The target is the bacterial RNA-binding protein Hfq: MQLNLQDAFLAALKKEGQVAVIYLAKGVQLKGSIRGFDNFTVFLEDAEGRLNMIYKHSITTVTPSRPMNPAFINEAFGAAPAVRPTAPAGRP

The starting design is an 89-residue minibinder: SRYERRPGRIRSHLRRAVAFLVENDREPSEMRMRDFDEEDGPLEVVLRGRASRADLKRIAEQFDAGAFTSLAEIRAAFAEIGVELEEVQ

The predicted pose of the binder on its target:
Amino acid sequence: MQLNLQDAFLAALKKEGQVAVIYLAKGVQLKGSIRGFDNFTVFLEDAEGRLNMIYKHSITTVTPSRPMNPAFINEAFGAAPAVRPTAPAGRP
Amino acid sequence: SRYERRPGRIRSHLRRAVAFLVENDREPSEMRMRDFDEEDGPLEVVLRGRASRADLKRIAEQFDAGAFTSLAEIRAAFAEIGVELEEVQ
């Protein structure tokens, strides 16, 4: 049975404390650190210390600023995360 | 008419935001709630101003008790603790 891969990904980003970019519908992008999440929302703090509460259904992609721990992006995810499509050079 | 009136969503956004701040002992100077839906369009609500955990907890208790019947009442409650509520479009 597959895990809740979105939540596992968010938990890893929160634990690492690294900066992520959250892409929303309508082309909106938000950059900051994951400070928490629940079943419906993600909490992101930007560089100015402003807190954003973002509804998960508004999110198209969450991209870490640096490569995640290999164990996190490992095949433990049953479904491919939305972070795969990146710049034109073959994806590592 | 226009079903996209969203007082229940705004109330829910505010209740959830306050609960997070209380639970995590956070006092940001600004909190923005973002709810973008293809059918309803973007909904953004902003809270500006720091508030103590005790004040935020009282607001949370008022939400739990069903004390607010309108956005005007919610706005007034936040204003009493020094927090400005802004609806962005």

The binder's first strand pairs with a target strand running from L51 to Y55, while its first helix lies over target F40, T41, F43 and M53. All structures and binding effects here are computed estimates that no experiment has tested.

## E30D

Binder E30 packs against target R50 and forms a backbone hydrogen bond with target L51. Is E30D beneficial, detrimental or neutral?

It is predicted to be detrimental. Aspartate keeps the backbone bond but loses R50, probably because it is one carbon shorter.

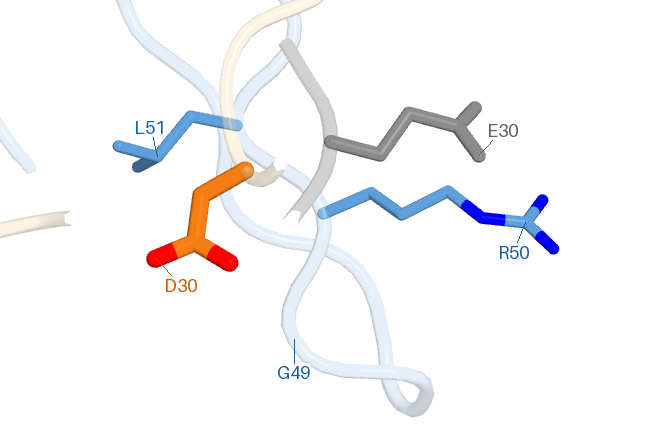
E30D near target G49, R50 and L51, with the old side chain gray, the new one orange and target residues blue. Each close-up shows one of several predicted models, with close polar atoms joined by dashes; only those that persist from model to model count as bonds in the text.

## R16M

Binder R16, on the helix, forms a salt bridge with target D38, packs on F40, T41 and M53, and hydrogen-bonds to Y55. What effect is expected from R16M?

It is expected to diminish binding greatly. Methionine packs on target T41, M53 and Y55 but gives up F40 and both polar interactions. Hydrophobic packing apparently cannot replace the charge pair.

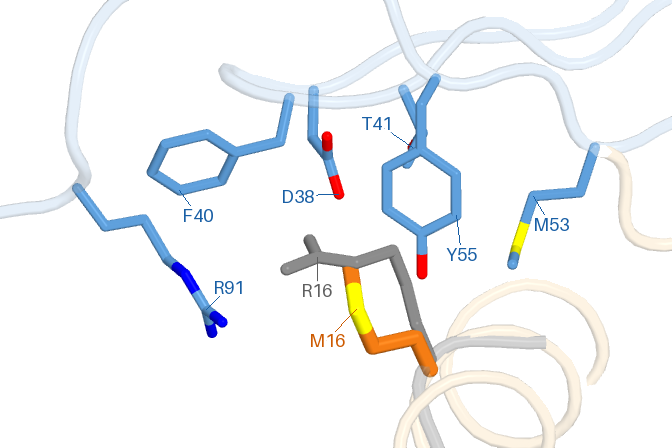
R16M near target D38, F40, T41, M53 and Y55.

## P28R/D35N/F36W

Binder P28 rests on target L51, and binder D35 packs on target Y55 and hydrogen-bonds to H57. Binder F36 contacts target L24, A25, V28 and S58. Does P28R/D35N/F36W favor binding?

The model says it strongly disfavors binding. The pose shifts: the arginine pairs with target E45, the asparagine loses H57, and the tryptophan moves toward L30 and I54. The larger ring may displace the strand, but no swap can be blamed alone.

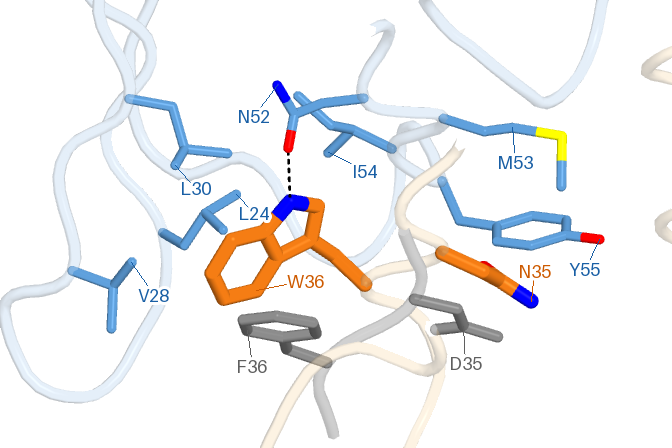
F36W and D35N near target L24, V28, L30, I54 and Y55, with the old binder laid onto the new pose.

## A17M

Binder A17 only grazes target M53. Does A17M make a better binder?

No, a much worse one is predicted. Methionine packs on target M53, while binder M31 loses target F43. Crowding beneath the helix is plausible, though the contacts alone do not explain so large a drop.

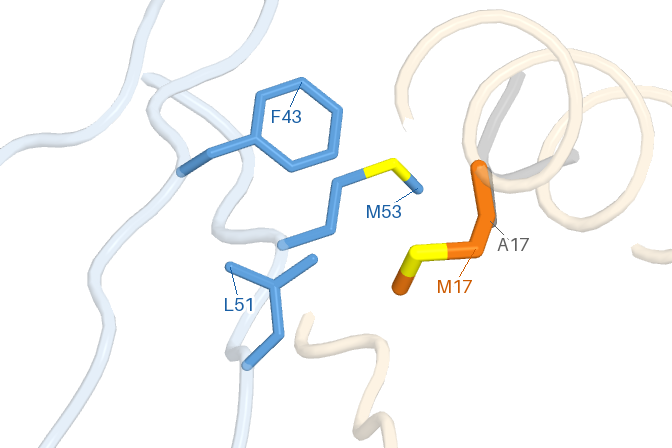
A17M near target F43, L51 and M53.

## M31F

Binder M31 lies on target F43 and L51. Does M31F retain, exceed or fall short of the binding of the best design so far?

It falls short in the prediction. The ring adds target N52 and M53, but binder R26 and P28 lose their packing on target R35 and L51, respectively. Its bulk probably disturbs the neighboring loop.

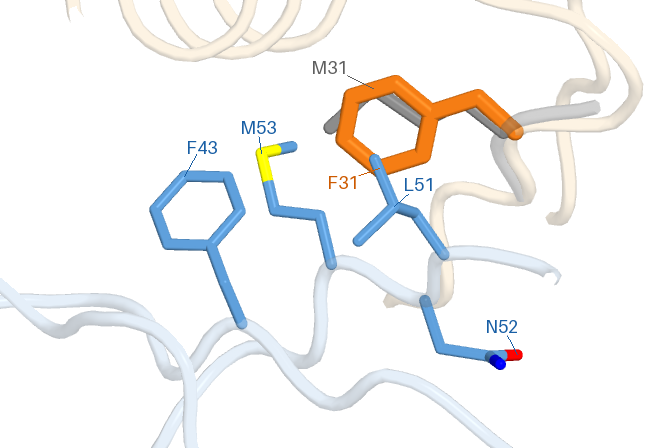
M31F near target F43, L51, N52 and M53.

## D35Y

Binder D35 lies against target Y55 and hydrogen-bonds to H57. Does D35Y improve binding?

No, modeled binding declines sharply. Tyrosine still packs on target Y55 but loses the bond to H57, as asparagine did earlier. A short, acidic acceptor seems to suit this histidine.

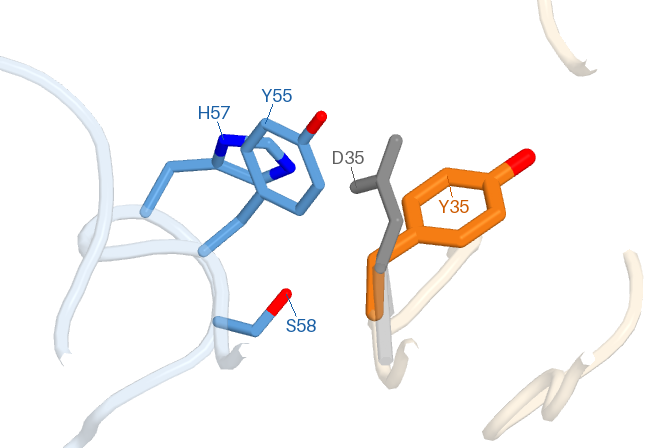
D35Y near target Y55, H57 and S58.

## G8A

Binder G8 sits in the first helix and has no lasting contact with the target. Would you call G8A beneficial, detrimental or neutral?

The prediction is beneficial, and this variant becomes the best design so far. Alanine makes no steady contact either, although binder F20 now reaches target G36. Alanine favors helices more than glycine does, so it may steady the helix.

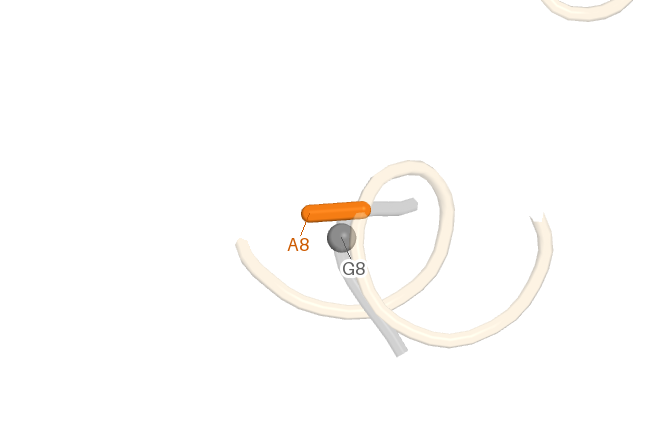
G8A, with no target residue close enough to be drawn.

## L21F

Binder L21 just brushes target L51. How is L21F expected to affect binding?

It is expected to diminish binding. Phenylalanine packs on target L51 and no contact is lost, so the cause is unclear. That leucine already has several binder residues around it, perhaps leaving little room.

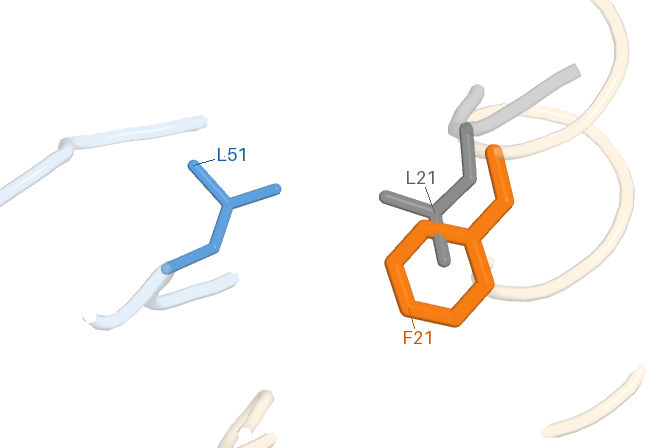
L21F near target L51.

## R32A/M33L/D37M

Binder R32 makes backbone hydrogen bonds with target L51 and M53. Binder M33 packs on target M53, and binder D37 on target H57. Does R32A/M33L/D37M favor or disfavor binding?

It heavily disfavors predicted binding. The model cannot place the binder reliably, so there are no contacts to interpret. Alanine's low preference for strands could contribute, but the swaps cannot be separated.

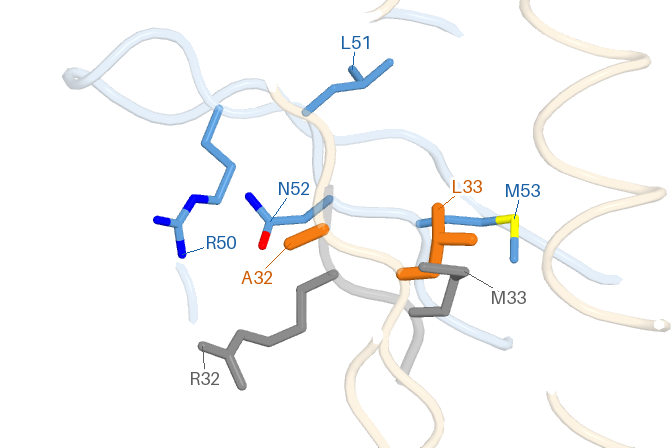
R32A and M33L near target R50, L51, N52 and M53.

## R16H/M31Q/M33F

Binder R16 pairs with target D38, while binder M31 and M33 cover target F43, L51 and M53. Is R16H/M31Q/M33F a better binder?

No, it is predicted to be far worse, and again its placement is uncertain. Histidine is shorter than arginine and mostly uncharged, glutamine brings polarity to a hydrophobic patch, and phenylalanine adds bulk. Any of these could be responsible.

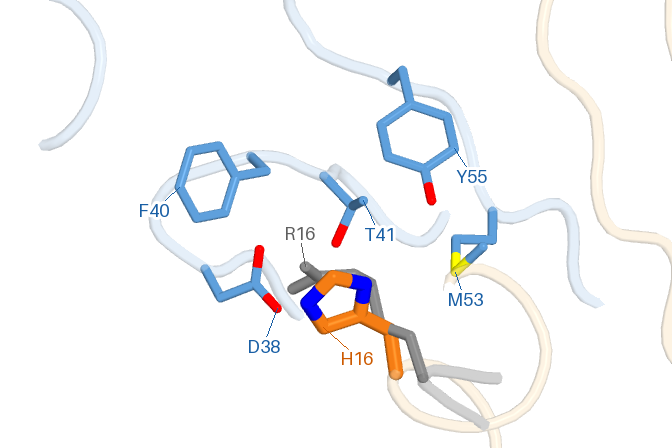
R16H near target D38, F40, T41, M53 and Y55.

## F20L

Binder F20 spreads across target R35, G36, F43 and L51. Does F20L match, exceed or fall short of the best design so far?

Its computed binding falls far short. Of those partners, leucine keeps only F43. A broad, flat ring seems necessary to span this part of the sheet.

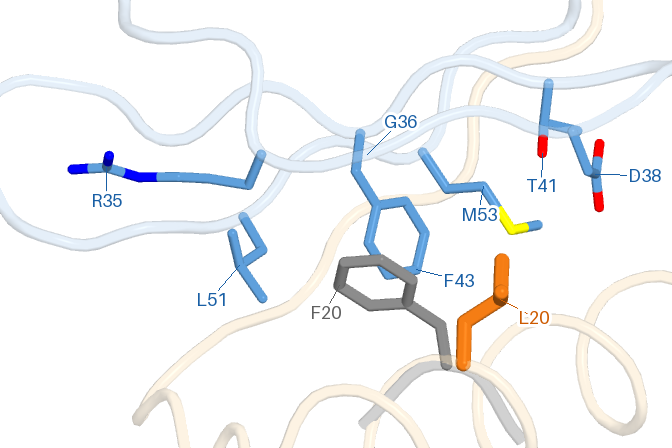
F20L near target R35, G36, F43 and L51.

## R34F

Binder R34 packs on target L30, hydrogen-bonds to N52 and pairs its backbone with M53 and Y55. Does R34F improve on the best design so far?

Yes, predicted binding improves, and the swap joins G8A. Phenylalanine keeps the backbone bonds and packs on target L24, L30, N52 and I54. Covering this largely hydrophobic patch probably outweighs the lost hydrogen bond.

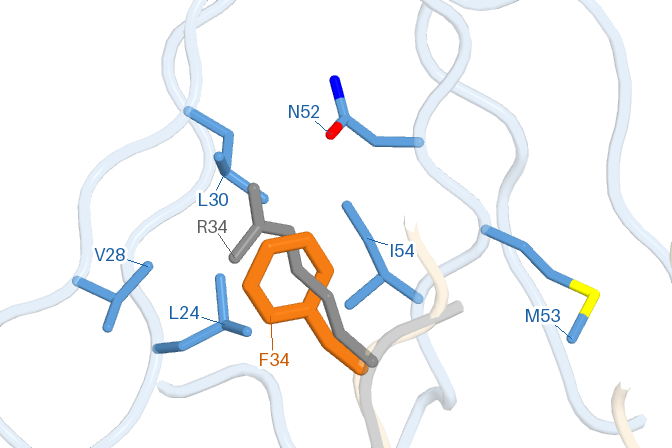
R34F near target L24, L30, N52 and I54.

## R16E/L21Q/R26K

Binder R16 pairs with target D38, and binder L21 skims target L51. Binder R26 forms a salt bridge with target E45 and lies against the like-charged R35. Which describes R16E/L21Q/R26K: beneficial, detrimental or neutral?

It is predicted to be highly detrimental. Lysine keeps the bridge to target E45 and glutamine still skims L51. Glutamate hydrogen-bonds to target T41 but puts negative charge beside D38. Given R16M, that reversal is the leading suspect, though it is not tested alone.

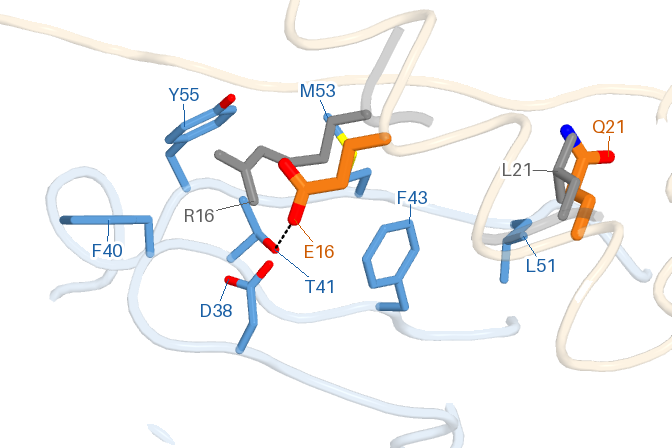
R16E and L21Q near target D38, F40, T41, L51 and M53.

## R26V

Binder R26, in a loop, sits between an opposite charge on target E45 and a like charge on target R35. What should R26V do to binding?

It is expected to have little effect, and the swap is not kept. Valine leaves both partners and merely grazes target L51. The lost attraction and the relieved repulsion may roughly cancel.

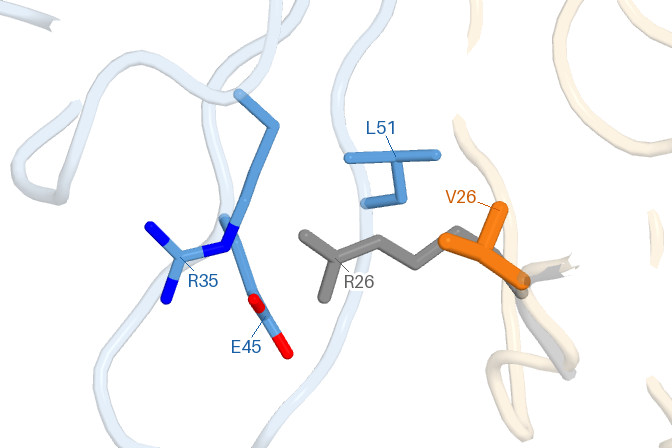
R26V near target R35, E45 and L51.

## F36L

Binder F36 packs on target L24, A25, K26, V28 and S58, and its backbone hydrogen-bonds to S58. Is binding favored by F36L?

It is disfavored in the model. Leucine keeps the hydrogen bond but no longer reaches target K26 or V28, so it probably fills this site less well.

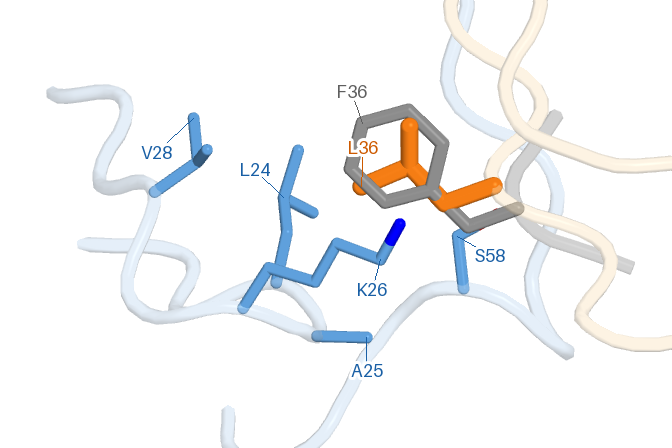
F36L near target L24, A25, K26, V28 and S58.

## H13A/M31L/M33I

Binder H13 packs on and hydrogen-bonds to target Y55. Binder M31 touches target F43 and L51, and binder M33 touches target M53. Does H13A/M31L/M33I make a better binder?

Yes, according to the prediction, and all three swaps are carried forward. Alanine, leucine and isoleucine keep target Y55, L51 and M53, respectively. The leucine does not reach target F43, and binder positions 13 and 16 both stop hydrogen-bonding to target Y55.

The contacts therefore do not explain the gain. Branched side chains, less flexible than methionine, may firm up the strand, but no single swap can take the credit.

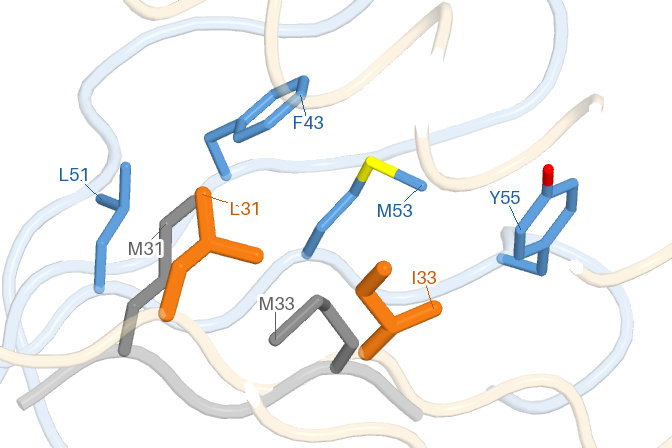
M31L and M33I near target F43, L51, M53 and Y55.

## S29T

Binder S29, in the loop before the strand, lightly touches target R50. Does S29T retain, exceed or fall short of the binding of the best design so far?

It roughly retains the predicted binding and is not adopted. Threonine makes no steady target contact, suggesting that this position contributes little.

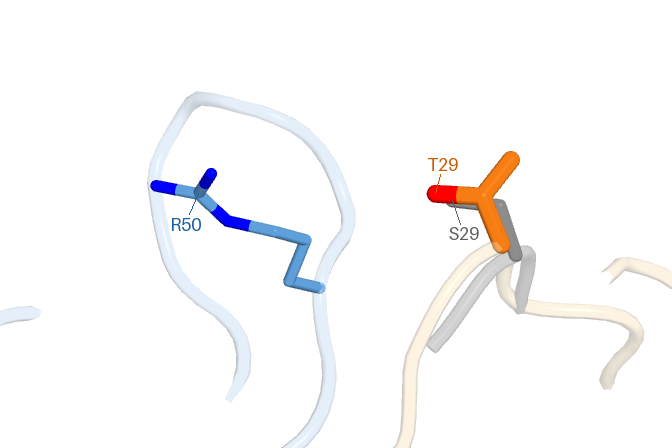
S29T near target R50.

## What the predictions favor

The best design overall carries G8A/H13A/M31L/M33I/R34F and is predicted, with a confidently modeled interface, to bind far better than the start: SRYERRPARIRSALRRAVAFLVENDREPSELRIFDFDEEDGPLEVVLRGRASRADLKRIAEQFDAGAFTSLAEIRAAFAEIGVELEEVQ

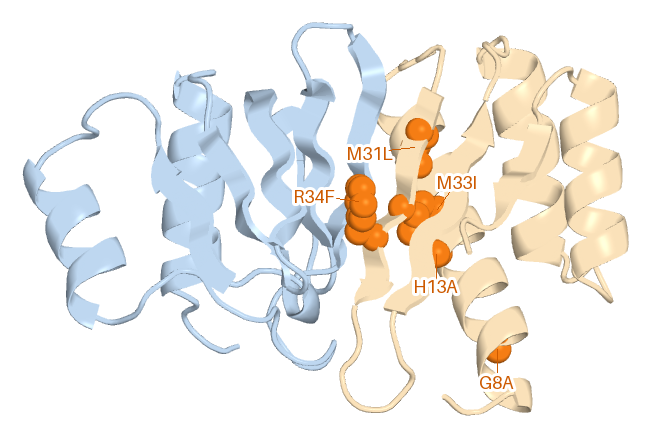
The final complex, with the target pale blue, the binder pale orange and side chains that differ from the start as orange spheres.

The predictions favor a binder strand that pairs its backbone with target L51, M53 and Y55. Along it, they prefer glutamate at 30 to reach target R50, aspartate at 35 for target H57, and phenylalanine at 34 and 36 to cover the hydrophobic surface around target L24. Medium-sized aliphatic side chains suit binder positions 31 and 33, at least alongside alanine at 13.

On the binder helix, they favor arginine at 16 opposite target D38, phenylalanine at 20 over target F43, and alanine over glycine at 8. Binder positions 26 and 29 appear tolerant, and side-chain hydrogen bonds to target Y55 seem dispensable.

The changes to avoid are removing or reversing the charge at binder position 16, shrinking the rings at 20 or 36, shortening the acid at 30, and replacing the acid at 35. Extra bulk at 17, 21 or 31 also lowers predicted binding, even though it adds contacts.